The nanobody covered a mixed surface on a STAS domain-containing protein from Rhizobiaceae: an N-terminal loop, exposed strand residues with their adjoining loops, and a helix and tail at the C-terminus. Structures and binding outcomes alike came from prediction; nothing was measured.

Target sequence: MSSTLPGDAPLTLPTTLTIKTIVSIQELILDFLNKNPAAVLDIDEAAQVDLSFVQLVMAARKQAEARDGRVLLARPASGDLYDVLKRGGFLEGMTPDAAHFWLHQEKN

Starting nanobody, the first working design: EVQLVESGGGLVQAGGSLRLSCVASGIDIAGAFLAWYRQPPGNERDWVATITSGGTLYADSVKGRFTVSRDNAKNTLYLQMNSLEPEDTATYYCWDIINDIWGQGTLVTVSS

Folding the sequences together gives this model.
Amino acid sequence: MSSTLPGDAPLTLPTTLTIKTIVSIQELILDFLNKNPAAVLDIDEAAQVDLSFVQLVMAARKQAEARDGRVLLARPASGDLYDVLKRGGFLEGMTPDAAHFWLHQEKN
Amino acid sequence: EVQLVESGGGLVQAGGSLRLSCVASGIDIAGAFLAWYRQPPGNERDWVATITSGGTLYADSVKGRFTVSRDNAKNTLYLQMNSLEPEDTATYYCWDIINDIWGQGTLVTVSS
């Protein structure tokens, strides 16, 4: 009998989340999801982020959902992550579900 | 099933202190991912802090002034707020990240 609940600790990501590191970041997230039904990502406010990380997170969400798992954020997108979402046009047409995921906004 | 109820809000002068409570039912607060958010009048909700088993993450605007703690015996999350400023005026909410359950909120008003 396991005494550990899913999502007891967040997955703390490295501070460089760009195309240069994306393969290792993918391995971290996928390995975590293999052991935990939910991955609550801890992304530092000062982390370097590019579009490849946003795309990786979106893909990881789809993969987790197919296995009845979830990817979530410990805090709303900020810093470079927020800037990438803005410059990539994600904020302009963001659905309520995406705003909830990335920005922790209420669904309505 | 899951319910979160905040309390402890009120009117306080700048420089003062308050402690907010979030009483949980339907979940075991030990090991839960819980967050404090606040919504200033007429504005979007702002992240304040997230408590995890690995520690607490704080927004820069509250670091050193606010402290989150849990009392597992009472199944209660606390937000201790010190050195309050008028900019801290907001409705404060606790949020269960995993279950996506929000409390009803408690109003904090900081007068100058």

Numbering ran sequentially along each chain, with no antibody scheme, and all replacements were in the binder.

The first mutant, F33V with L57Y, ranked worse than the working design. In CDR1, F33 had lain against target G7 through P10 and V40; in a shifted pose, valine met only L5. In CDR2, Y57 added target V40 and A74 to leucine's contact with D42. Either replacement could have been responsible.

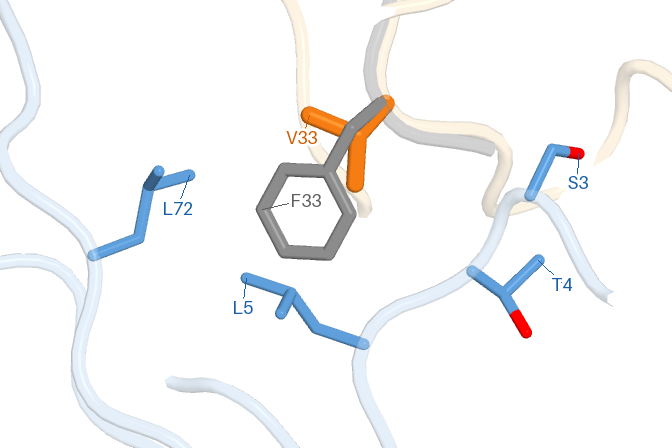
F33V near target S3, T4, L5 and L72, with the old binder overlaid on the new pose (old side chain gray, new orange, target blue). In every panel, a dashed line is a polar contact in that particular model; the text follows the consensus of the predictions, so the two can differ.

Pairing S53Y with L57Y lowered predicted affinity. Binder S53 had hydrogen-bonded to the backbone of target D8 and A9, while L57 rested on D42. The mutant could not be placed reliably, leaving the tyrosines' contacts unknown.

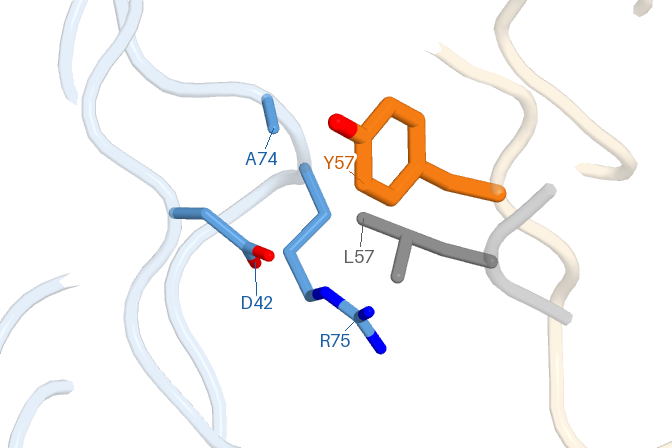
L57Y with target D42, A74 and R75.

T52V came out far behind in the prediction. This CDR2 threonine had leaned on target P10. Valine is similar in size but lacks the hydroxyl, and with no dependable pose the loss went unexplained.

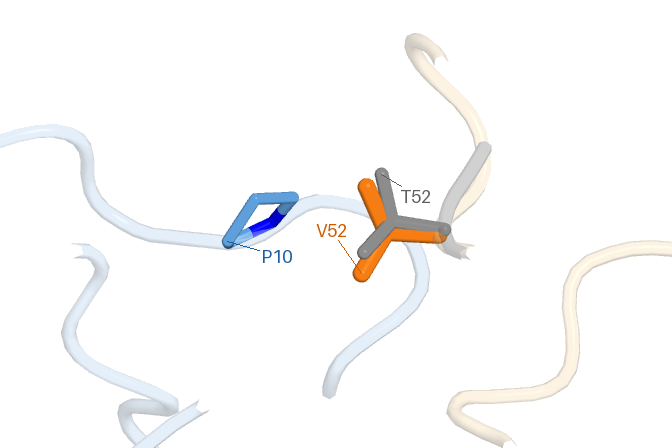
T52V overlaid on the earlier pose, beside target P10.

T52V combined with I97G outperformed the working design in silico and replaced it. In CDR3, I97 had contacted target L72; G97 instead made a backbone hydrogen bond to target H100. The pose shifted, bringing V52 onto target D8 and binder F33 onto L72, away from D8 through P10. Binder W47 and G54 gained hydrogen bonds to the backbone of target A74 and D8, respectively. Since valine alone had fared poorly, glycine apparently made the difference, perhaps by freeing L72 for F33, though it was never tried without valine.

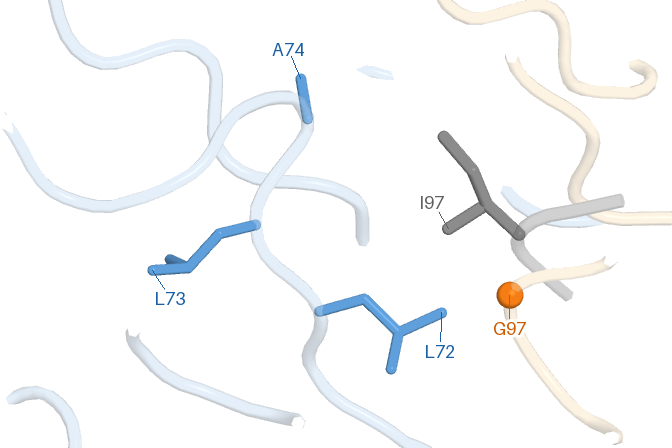
I97G with target L72, L73 and A74.

The F33L and G55P mutant was predicted to bind far more weakly. F33 had covered target V40 and L72, whereas G55 only grazed P10. No trustworthy pose emerged; losing the aromatic ring or stiffening CDR2 with proline might each have mattered.

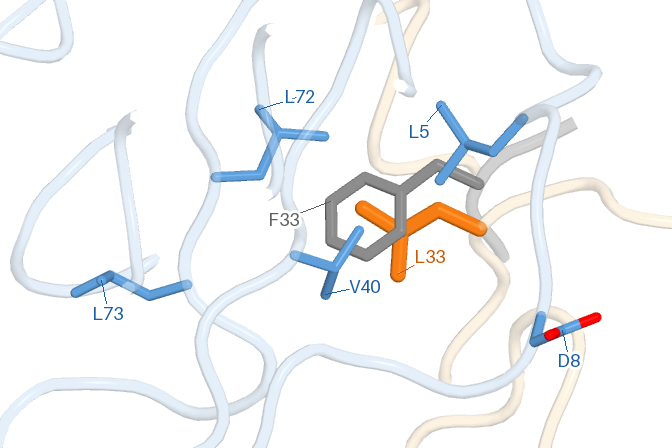
F33L with target L5, D8, V40, L72 and L73.

On its own, L57Y ranked worse. Tyrosine kept leucine's contact with target D42 and reached A74, but binder W47 lost its bond to A74, and V52 and G54 lost their hold on D8. Binder D60 also approached the like-charged target E45. The larger ring seemed to gain its contact at its neighbours' expense.

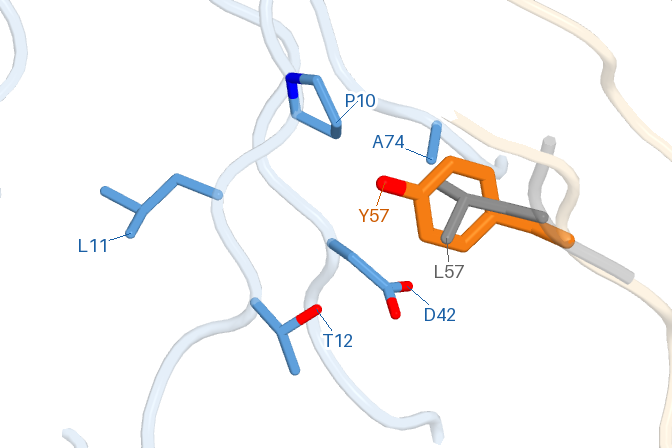
L57Y with target P10, L11, T12, D42 and A74.

Predicted affinity was lower for V52F with S53K. Phenylalanine extended valine's contact with target D8 to P10 and V40, but lysine merely brushed D8, where serine had bonded to the backbone. The bond from binder W47 to target A74 also disappeared. CDR2 may have been crowded, though neither replacement was isolated.

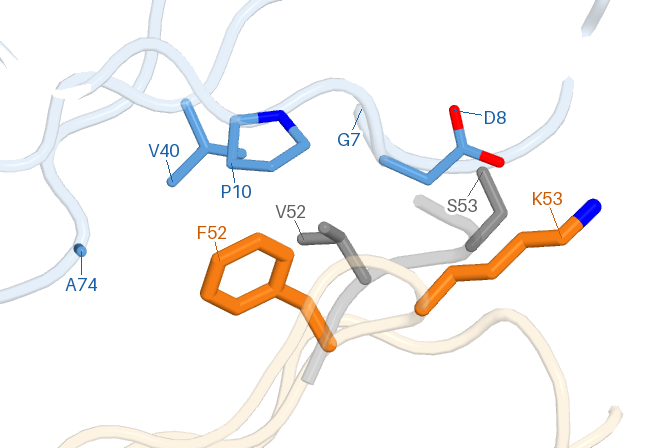
V52F and S53K with target G7, D8, P10, V40 and A74.

F33V alone underperformed badly in silico. The modelled pose was uncertain, but a short, branched side chain plausibly covered target V40 and L72 less well than the ring had.

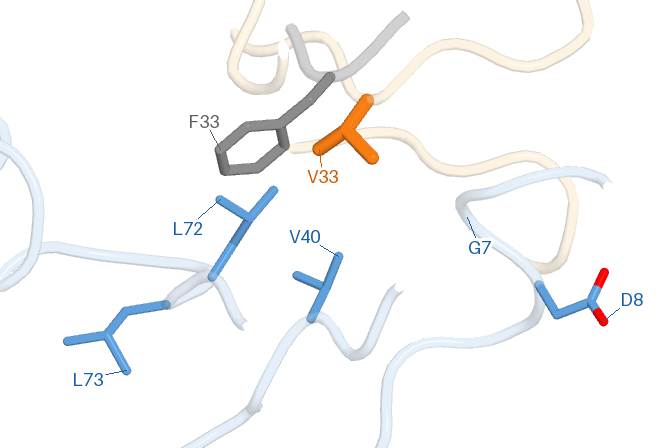
F33V with target G7, D8, V40, L72 and L73.

G31L, in CDR1, came out behind in the prediction. Glycine had skimmed target D8 and R70, and leucine did little more with G7 and D8. The added hydrocarbon found no real packing partner, while binder D60 drew near target E45.

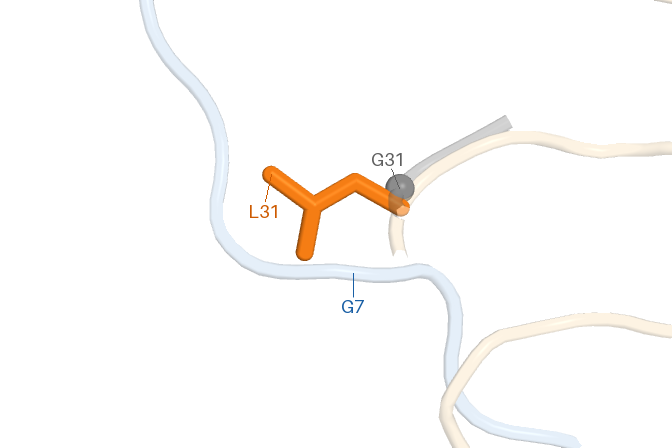
G31L beside target G7.

With I98H in CDR3, predicted affinity was much lower. Isoleucine had rested against target M1 and R70. Histidine met L5 and R70 and hydrogen-bonded to D8 and R70, so the contacts did not explain the drop. A polar group must shed water to form such bonds, and they may not have repaid that cost.

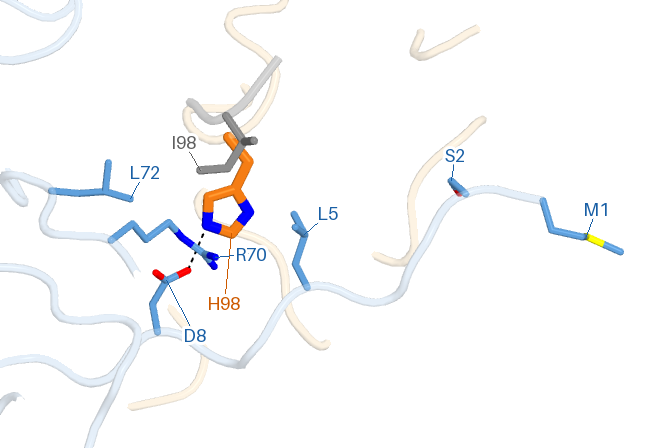
I98H with target M1, S2, L5, D8, R70 and L72.

T50I together with G54L ranked far worse. Binder T50 had hydrogen-bonded to the backbone of target A74, and G54 to that of D8. Isoleucine has no hydroxyl, and leucine restricts the backbone more than glycine, but without a reliable pose or separate mutants the cause stayed open.

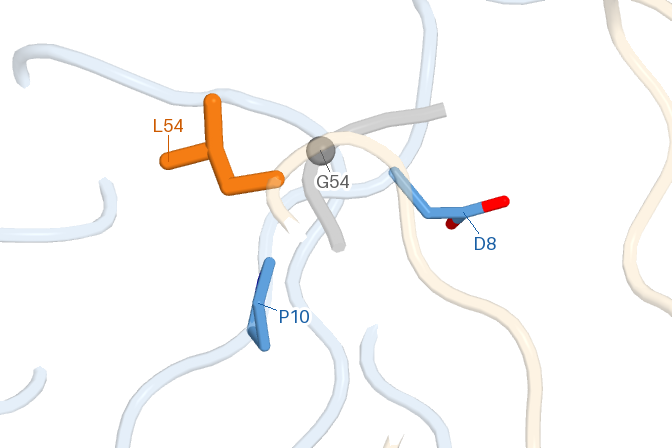
G54L overlaid on the earlier pose, near target D8 and P10.

The mutant carrying G31F and L57Y was predicted to bind more weakly. Like glycine, F31 made only glancing contact with the target, now at G7 and D8. Y57 added target A74 to D42, while binder W47 lost its bond to A74 and V52 and S53 lost their interactions with D8, much as with L57Y alone.

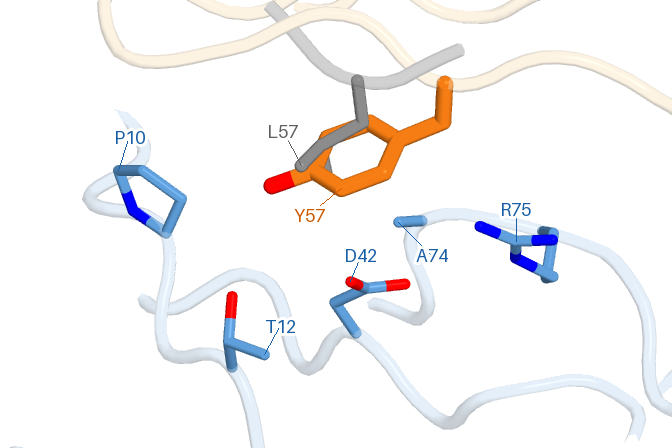
L57Y with target P10, T12, D42, A74 and R75.

F33M underperformed in silico. Methionine touched the same target residues as phenylalanine, V40 and L72, although binder D60 moved close to target E45. A flexible chain presumably fitted this hydrophobic patch less well than a flat, rigid ring.

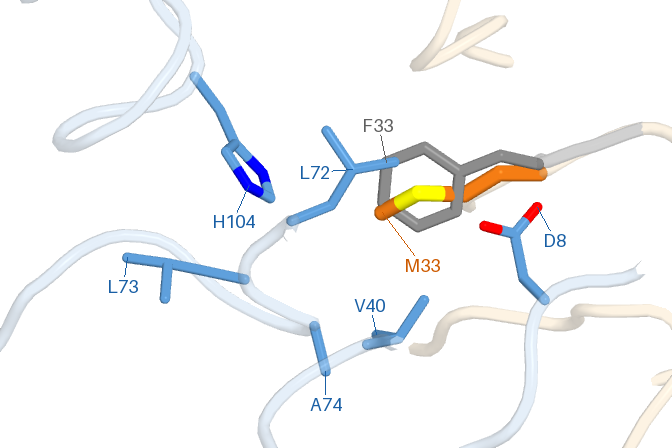
F33M with target D8, V40, L72, L73, A74 and H104.

S53G came out ahead in the prediction and became the working design. Serine's bond to the backbone of target D8 gave way to faint contact with G7, D8 and A9. As the pose shifted, binder V52 moved from target D8 onto A9 and P10, and F33 reached A74, though binder W47 and G97 lost their hydrogen bonds. Glycine's small size and flexibility may have let its neighbours pack better.

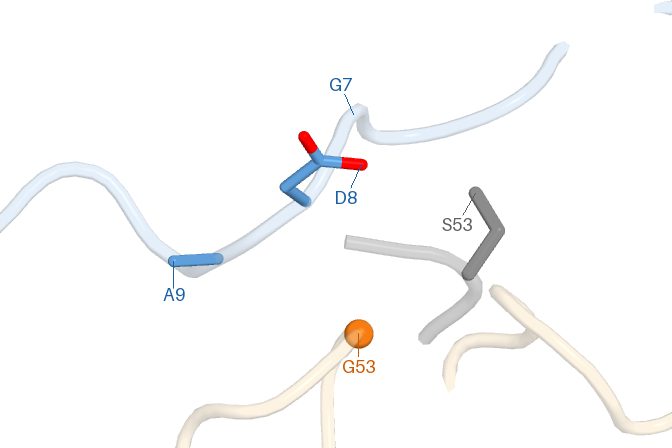
S53G with target G7, D8 and A9.

D100E, in CDR3, raised predicted affinity and was carried forward. Aspartate had simply rested against target H100. Glutamate kept that contact, hydrogen-bonded to the histidine and formed salt bridges with target R70 and K107. Its extra methylene probably brought the same negative charge within reach of these basic side chains.

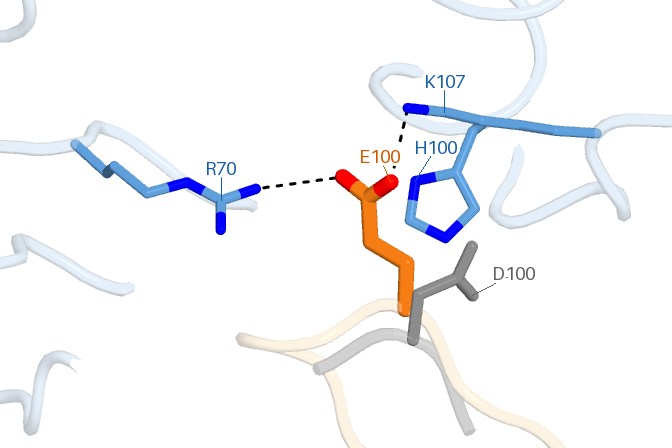
D100E with target R70, H100 and K107.

In this background, F33V ranked worse. Valine retained target V40 and L72 and added P6, but gave up A74. Binder W95 gained a hydrogen bond to target H100, while binder E100 lost its salt bridge to target R70, suggesting that the ring's influence extended to CDR3.

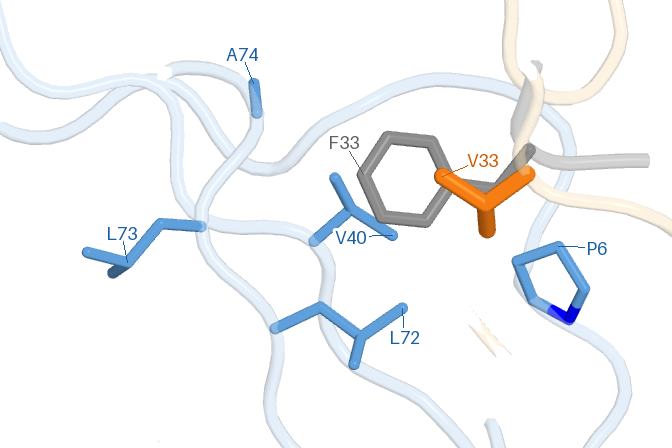
F33V with target P6, V40, L72, L73 and A74.

L57Y was predicted to bind much more weakly than the working design. Tyrosine kept target D42 but traded P10 for A74. Binder V52 came off target A9 and P10, and G54 lost its backbone bond to D8. New contacts from binder G31 to target L5 and binder I98 to target S3 apparently could not offset the disturbance to CDR2.

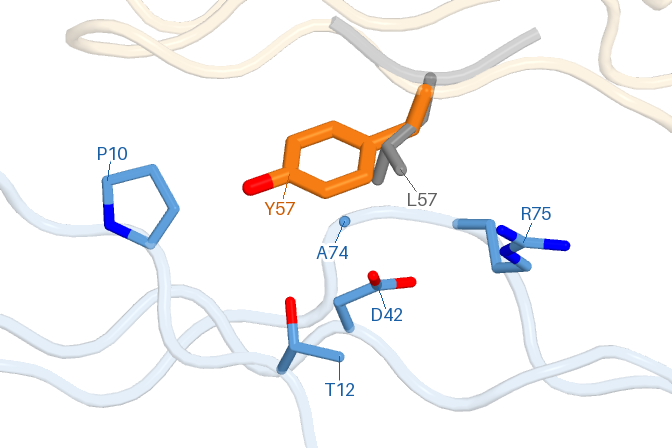
L57Y with target P10, T12, D42, A74 and R75.

The best design overall carried T52V, S53G, I97G and D100E. It ranked far better than the start, with a confidently predicted interface.

Final sequence: EVQLVESGGGLVQAGGSLRLSCVASGIDIAGAFLAWYRQPPGNERDWVATIVGGGTLYADSVKGRFTVSRDNAKNTLYLQMNSLEPEDTATYYCWDGINEIWGQGTLVTVSS

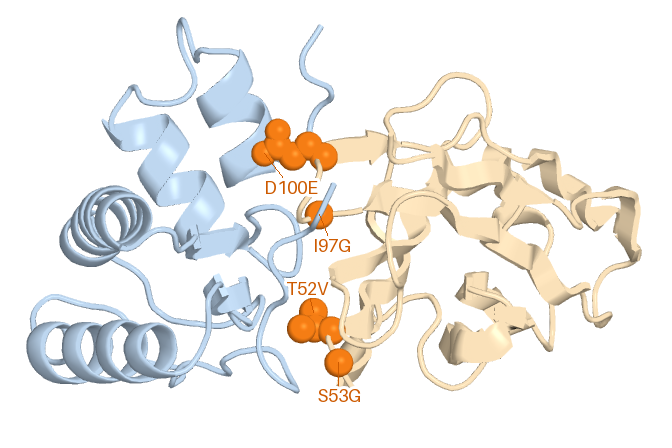
The final complex, target pale blue and binder pale orange, with side chains that differ from the start as orange spheres.

On this target, the predictions favored an aromatic ring at binder position 33 over target V40, L72 and A74, and a long acidic side chain at binder position 100 among target R70, H100 and K107. Along the target's N-terminal loop they favored a compact CDR2: valine at 52 (in company with glycine at 97), glycine at 53 and leucine at 57. The best model also retained hydrogen bonds from binder T50, G54 and I98 to target A74, D8 and R70, respectively. Its supporting contacts, never varied, included binder Y37 and W95 on target H104, W47 on R75 and P76, and R45 paired with E106.

The predictions disfavored smaller or more flexible side chains at binder position 33, bulk at 31, tyrosine at 57 and histidine at 98. Binder D60 near target E45 accompanied several losses but also appeared in the best design, so it could not account for them alone. Above all, the models favored replacements that let neighbouring residues pack well, and extra contacts at the replaced position were no guarantee of higher predicted affinity.